# Reshaping a nanobody against a NIPSNAP domain-containing protein

The binder, a nanobody, covers a largely helical surface of a NIPSNAP domain-containing protein, where nonpolar side chains lie among charged and polar ones. All the structures and binding outcomes described here come from computation, and none has been measured.

Target sequence: MAFYELRQYKILPGQMDRWVTYMEKTIIPFQVSKGMVITGSFRHESDNSVYIWTRRFENEAQCKELYAEVYESDTWKNDIAPSILEMMDRSAIQVTRIVPTEKSVTQ

Starting binder: EVQLVESGGRLVRTGGSLRLSCAASGRIELMDYLGWFRQAPGKEREVVAAINIKTNRPWHADFVKGRFTISRDNAKNTVYLQMNSLKPEDTAVYYCAALSFSLRGPDYKDYWGQGTQVTVSS

Predicted starting complex, target first:
Amino acid sequence: MAFYELRQYKILPGQMDRWVTYMEKTIIPFQVSKGMVITGSFRHESDNSVYIWTRRFENEAQCKELYAEVYESDTWKNDIAPSILEMMDRSAIQVTRIVPTEKSVTQ
Amino acid sequence: EVQLVESGGRLVRTGGSLRLSCAASGRIELMDYLGWFRQAPGKEREVVAAINIKTNRPWHADFVKGRFTISRDNAKNTVYLQMNSLKPEDTAVYYCAALSFSLRGPDYKDYWGQGTQVTVSS
């Protein structure tokens, strides 16, 4: 059964523009290249510390496979992930698993 | 199941140098990076430098490049932070950390040492 992750990050002061650029030019293209489906990328309208994004998975098995392909890769560990430390508060990551309702545009 | 013990923090004068050490033990091989963070009073904890456990490739935050160098003694599982050209704004508690870069929800774990105080006087 397909599900989504709703991910909310707290971005460190002064880092939101840099973070959005990094998401759009580096993180999302890399994750998409491995087969992940990124369904949304948003910054909070007025709180410059809040970034929200969404991903879709077909089922648990695919999710586990894609997580391994992305997060266990040398590219992620060596080249992509370290810069995240400068921009985002890892202790404040929130992940909510959600499923679409019948009439949702995203399925 | 990773233990981290920092040492070497002390009072130094502006322009001075200091080397911090972090002894790491336990299941280090399950982690991706060992790193140094710092937290000044009233500020958020911020990353200073990190080193890849498998490749020993270092990474440094932009604000410390040219002044601080992270290194590691593989045989001892000890990570160091060489701090040169110290400034009063470098005054903080410095923490050693073992980091996992998996962004999986409750499965990821970062481990932290107790911290060591560095004070840079004018």

Residues are numbered sequentially along each chain, without an antibody numbering scheme. All three binding loops (CDR1, CDR2 and CDR3) meet the target, as does part of the framework. Each candidate is built from and compared with the working design, the best so far.

## Glutamate in place of Asp32, serine in place of Asn52

Problem: Would the binder bind better or worse with glutamate at 32 and serine at 52?

Solution: Worse, by prediction. In the starting design, Asp32 of CDR1 forms a salt bridge with target Lys77, and Asn52 of CDR2 hydrogen-bonds to target Asn78. Lengthening one side chain and shortening the other may upset these pairings, but the candidate cannot be placed reliably on the target, and neither change is tested alone. Both are dropped.

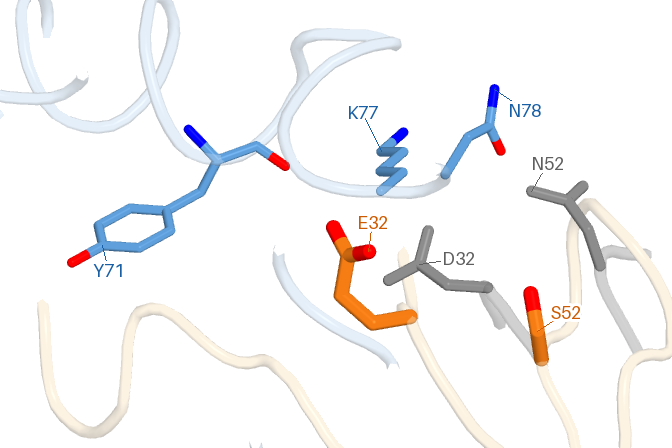
Glutamate at 32 and serine at 52 near target Tyr71, Lys77 and Asn78, with old side chains gray, new ones orange and target residues blue. Throughout, dashed lines are the polar contacts of just the one model drawn; the text goes by what most predictions agree on, which may be fewer bonds.

## Threonine in place of Ile28

Problem: How does threonine at 28 alter the way the binder recognises the target?

Solution: Predicted recognition is essentially unchanged. Neither side chain at this CDR1 position makes lasting contact with the target, which probably explains why a smaller, more polar residue matters little. Ile28 stays.

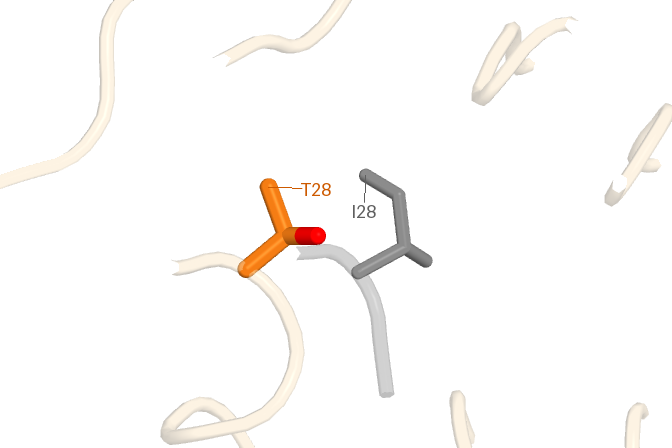
Threonine in place of Ile28, with no target residue near enough to draw.

## Leucine in place of Phe101, tryptophan in place of Lys109

Problem: Are these two CDR3 changes expected to increase affinity?

Solution: No; a large decrease is expected. Phe101 lies against target Lys77, Ala81, Pro82, Leu85 and Arg90, whereas Lys109 has no regular partner. Losing the well-connected ring is a plausible cause, though the tryptophan could contribute and the candidate's placement is too uncertain to tell. Neither is kept.

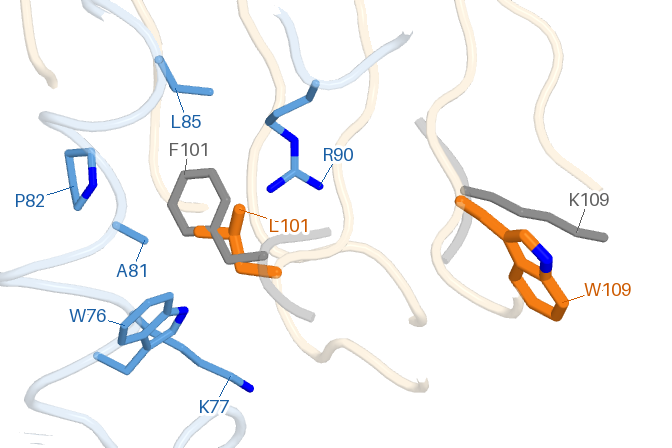
Leucine at 101 and tryptophan at 109, with target residues including Trp76, Ala81 and Leu85.

## Tyrosine in place of Phe101

Problem: Gain, loss or no change from tyrosine at 101?

Solution: A predicted loss. The backbone hydrogen bond to target Trp76 survives, but of the ring's packing partners only target Ala81 remains. Binder Asp32 also stops resting against target Lys77. The added hydroxyl seems hard to accommodate in this largely nonpolar spot, and Phe101 stays.

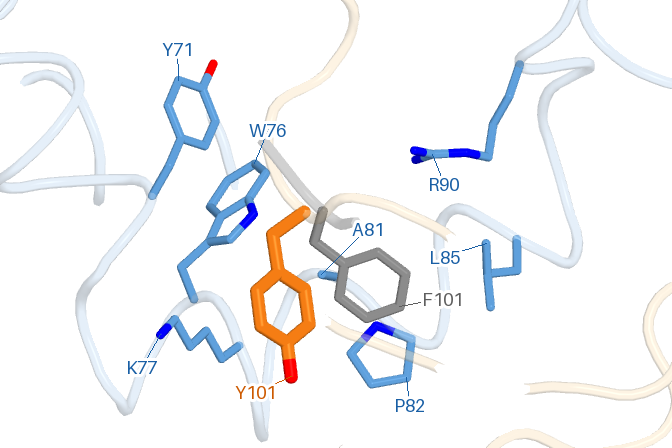
Tyrosine in place of Phe101 near target Trp76, Lys77 and Ala81.

## Glutamate in place of Asp110

Problem: Good or bad for binding: glutamate at 110?

Solution: Bad, in the model. Asp110 of CDR3 forms a salt bridge with target Arg90. Glutamate carries the same charge one carbon farther out, so reach may matter, although there is no dependable structure of the new complex to confirm it. Asp110 stays.

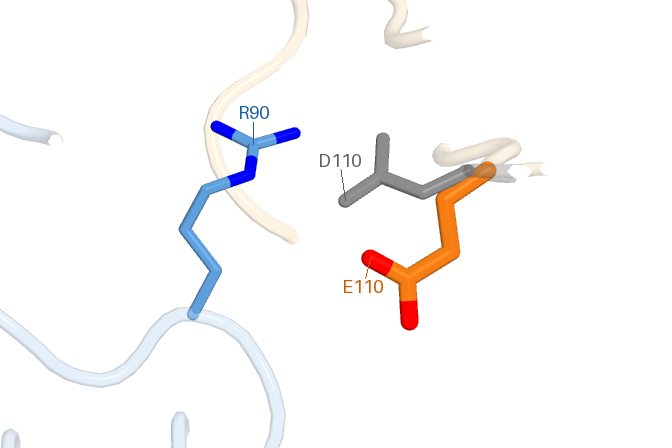
Glutamate in place of Asp110 beside target Arg90, with the candidate laid onto the earlier design's pose.

## Asparagine in place of Ser100

Problem: Would the binder bind better or worse with asparagine at 100?

Solution: Better, by prediction. This CDR3 position makes a backbone hydrogen bond to target Arg90 before and after, so the contacts do not explain the gain. Asn100 joins the working design.

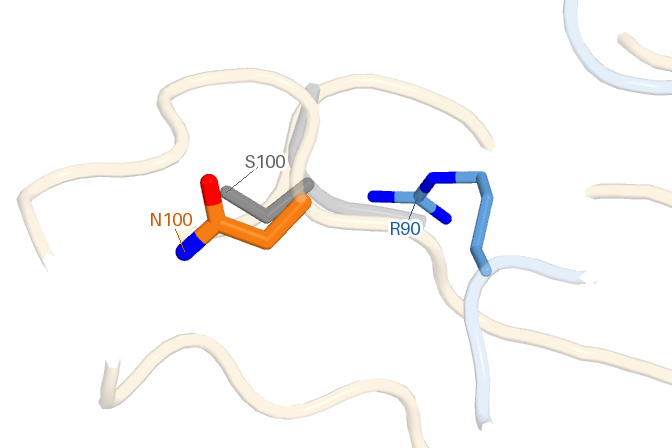
Asparagine in place of Ser100 beside target Arg90.

## Leucine in place of Phe101, aspartate in place of Ser102

Problem: How do these neighbouring CDR3 changes alter recognition of the target?

Solution: Modelled recognition stays about the same. Leucine gives up the ring's contact with target Arg90. Meanwhile Asp102 settles against target Tyr71, which serine only grazes, and binder Leu103 gains packing with target Trp76 and Arg90 and a backbone hydrogen bond to target Arg7. Gains and losses may cancel. Neither change is carried forward.

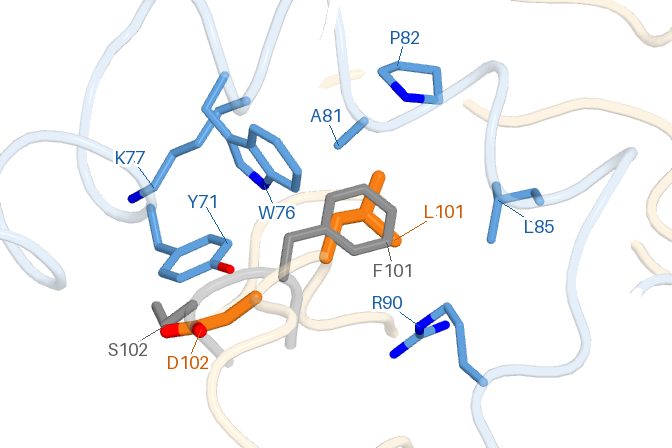
Leucine at 101 and aspartate at 102 near target Tyr71, Trp76 and Arg90.

## Leucine in place of Phe101

Problem: Is leucine at 101, on its own, expected to increase affinity?

Solution: No; a decrease is expected. Leucine still meets target Ala81 and Pro82 but no longer reaches Leu85 or Arg90, suggesting that it covers this patch less well than a broad ring. The comparison also implies that Asp102 compensates for leucine in the previous candidate. Phe101 stays.

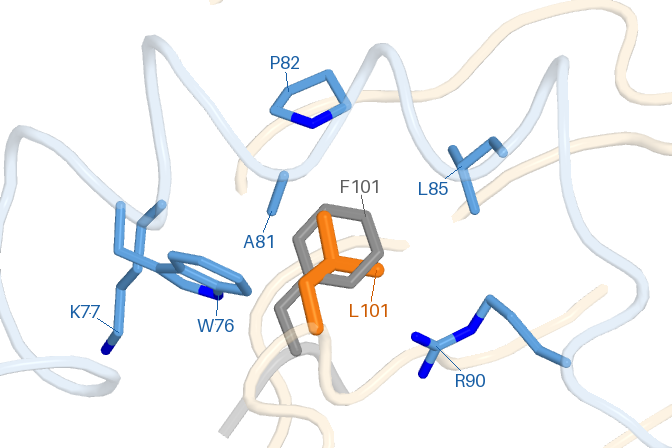
Leucine in place of Phe101 near target Ala81, Pro82, Leu85 and Arg90.

## Valine in place of Asn100

Problem: Gain, loss or no change from valine at 100?

Solution: A computed loss. The backbone hydrogen bond to target Arg90 persists, so the contacts offer no reason. Perhaps a nonpolar side chain that branches close to the backbone suits the loop less well. Asn100 stays.

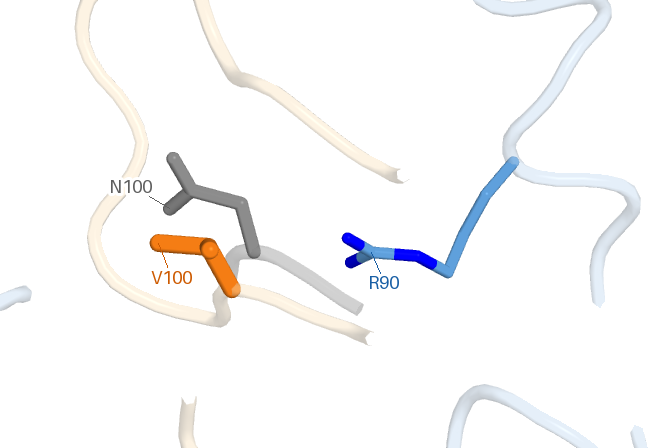
Valine in place of Asn100 beside target Arg90.

## Phenylalanine in place of both Tyr33 and Arg57

Problem: Good or bad for binding: phenylalanine at 33 in CDR1 and at 57 in CDR2?

Solution: Very bad, by prediction. Position 33 loses its hydrogen bond to the backbone of target Lys77 and exchanges contact with target Pro82 for Ala81. Position 57 trades a salt bridge with target Asp79 for packing against Asn78. Binder Phe101 also loses its backbone bond to target Trp76 and its contact with Pro82. The damage cannot be assigned to either change, and both are dropped.

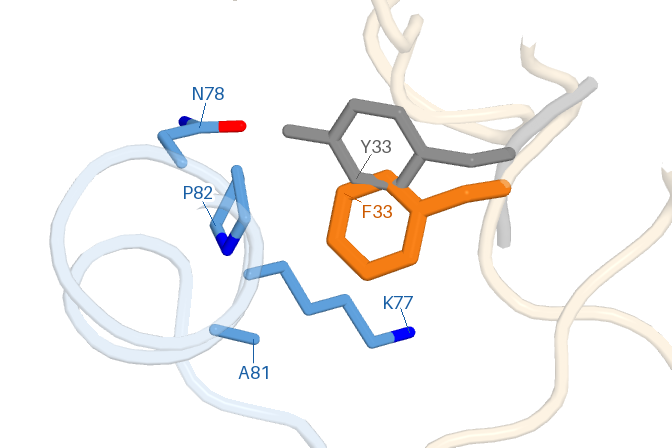
Phenylalanine in place of Tyr33 near target Lys77, Asn78, Ala81 and Pro82.

## Leucine in place of Tyr33

Problem: Would the binder bind better or worse with leucine at 33?

Solution: Better, the model predicts. Leucine only brushes the target, giving up tyrosine's hydrogen bond and close packing. Elsewhere, however, binder Asn52 now leans on target Lys77 and binder Arg57 on target Asn78, while Phe101 swaps its backbone bond to target Trp76 for packing against it. Binder Glu44 and Asp62 also no longer sit near the like charges of target Asp89 and Glu86. The smaller residue may let the rest of the interface settle. Leu33 joins Asn100 in the working design.

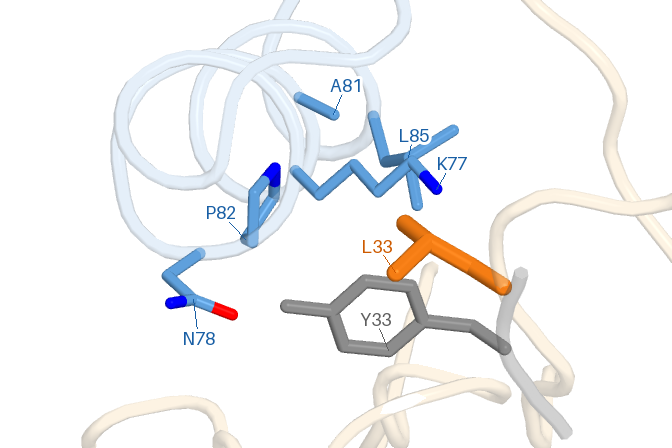
Leucine in place of Tyr33 near target Lys77, Ala81, Pro82 and Leu85.

## Lysine in place of Arg57, tyrosine in place of Phe101

Problem: How do lysine at 57 and tyrosine at 101 alter recognition?

Solution: Predicted recognition worsens sharply. Lys57 keeps contact with target Asn78 and adds a salt bridge to Asp79. Tyr101 leaves target Ile84, Leu85 and Arg90 for Tyr71 and Lys77, and binder Lys54 comes near the like charge of target Lys77. Tyrosine's earlier result makes it a suspect, but Lys57 is not tested alone. Neither is kept.

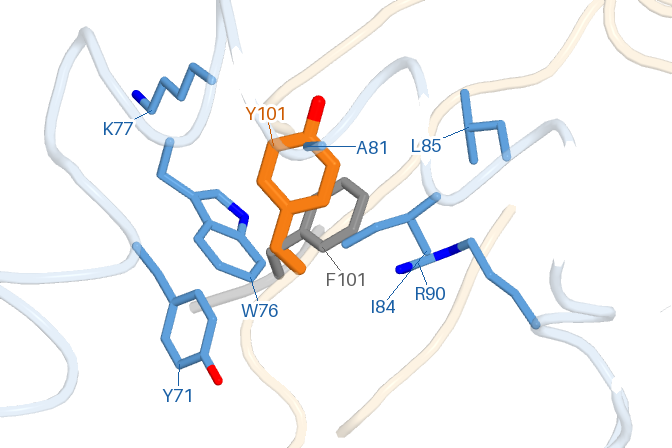
Tyrosine in place of Phe101 near target Tyr71, Lys77, Ile84 and Leu85.

## Isoleucine in place of Asn100, leucine in place of Phe101

Problem: Is this pair of changes expected to increase affinity?

Solution: No; affinity is expected to fall. Ile100 preserves the backbone bond to target Arg90. Leu101 gains a backbone bond to target Trp76 but packs only against Lys77 and Ala81, and binder Phe37, in the framework, parts from target Leu85. Reduced nonpolar coverage may outweigh new polar contacts, though each change's share is unclear. Both are dropped.

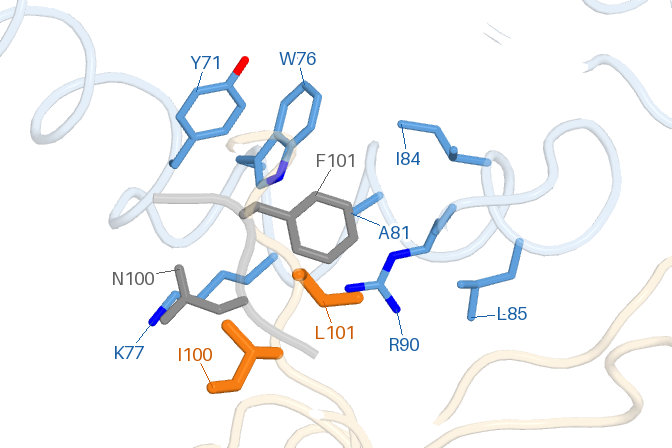
Isoleucine at 100 and leucine at 101 near target Trp76, Ala81, Leu85 and Arg90.

## Leucine in place of Phe101, with Leu33 present

Problem: Gain, loss or no change from leucine at 101 alone in this working design?

Solution: A large predicted loss. Packing against target Trp76, Ile84, Leu85 and Arg90 disappears, leaving a backbone bond to Trp76 and contact with Lys77 and Ala81. Binder Phe37 and Asn52 also lose their packing against target Leu85 and Lys77, respectively. The ring appears to help seat other parts of the binder, and it stays.

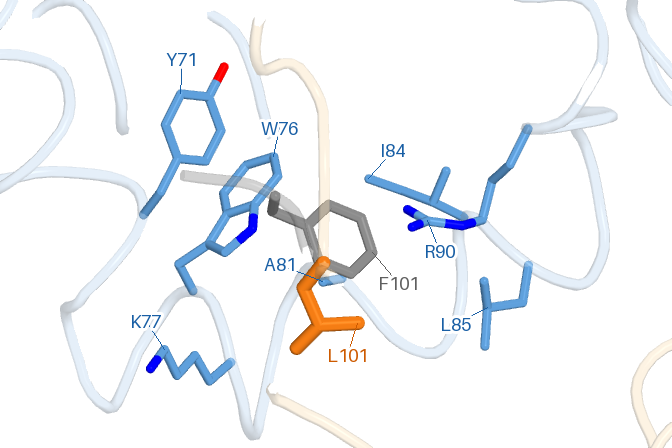
Leucine in place of Phe101 near target Trp76, Ile84, Leu85 and Arg90.

## Asparagine in place of Asp32, threonine in place of Ile53

Problem: Good or bad for binding: asparagine at 32 with threonine at 53?

Solution: Good, by prediction. Asn32 gives up the salt bridge with target Lys77 but still rests against it, and gains a hydrogen bond to the backbone of target Tyr71. Unlike aspartate, its side chain can donate such a bond. Position 53, in CDR2, has no lasting target contact either way. The new bond is a plausible explanation, though Thr53 could help indirectly. Both join the working design.

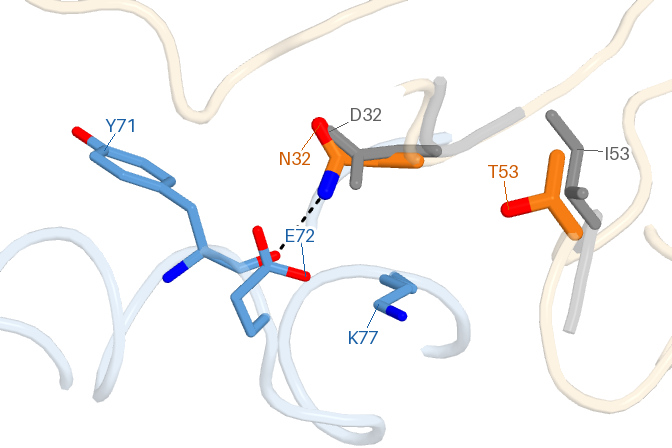
Asparagine at 32 and threonine at 53, with target Tyr71, Glu72 and Lys77.

## Leucine in place of Asn52, isoleucine in place of Trp59

Problem: Would the binder bind better or worse after these two CDR2 changes?

Solution: Much worse, in the model. Leucine cannot make Asn52's hydrogen bonds to target Asp74 and Asn78, and meets Pro82 instead. Trp59 lies across target Pro82 and Glu86, whereas isoleucine scarcely reaches Pro82. The binder shifts, and Asn32 loses its bond to target Tyr71. Either change could be responsible, and neither is kept.

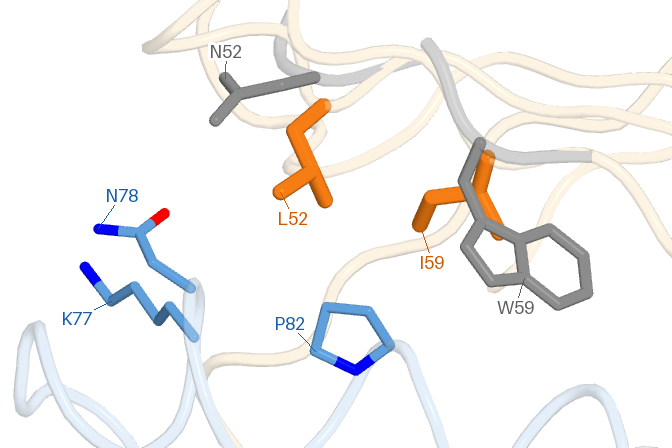
Leucine at 52 and isoleucine at 59 near target Lys77, Asn78 and Pro82, with the old binder laid onto the new pose.

## What this target wants from a binder

The best design carries Asn32, Leu33, Thr53 and Asn100, and is predicted to bind far better than the starting one.

Final binder: EVQLVESGGRLVRTGGSLRLSCAASGRIELMNLLGWFRQAPGKEREVVAAINTKTNRPWHADFVKGRFTISRDNAKNTVYLQMNSLKPEDTAVYYCAALNFSLRGPDYKDYWGQGTQVTVSS

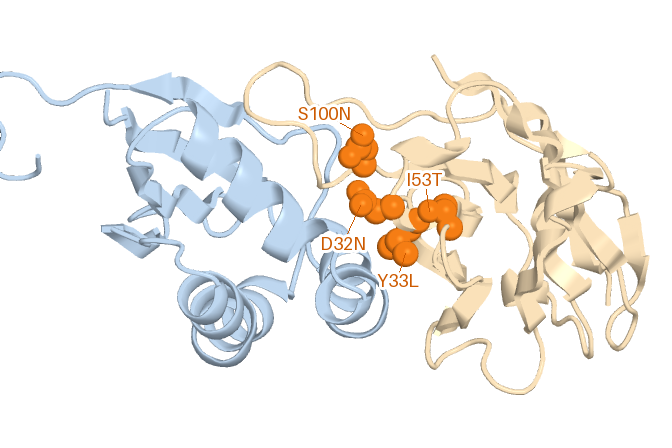
The whole final complex, with the target pale blue, the binder pale orange and the changed side chains as orange spheres.

The predictions favor phenylalanine at binder position 101, where it finally meets target Tyr71, Trp76, Ala81, Ile84 and Arg90. Binder Phe37, Val47 and Leu99, all untested, add nonpolar cover over target Leu85. Leucine is favored over tyrosine at 33, and asparagine over serine or valine at 100. At 110, facing target Arg90, aspartate fares better than the longer glutamate.

Paired changes give less direct support for hydrogen-bonding amides at 32 and 52, arginine at 57 and a broad tryptophan at 59.

The predictions argue against tyrosine or an uncompensated leucine at 101, against phenylalanine at both 33 and 57, and against making 52 and 59 aliphatic together. They do not require every hydrogen bond or salt bridge to be preserved, since the best design gives up some and gains other contacts.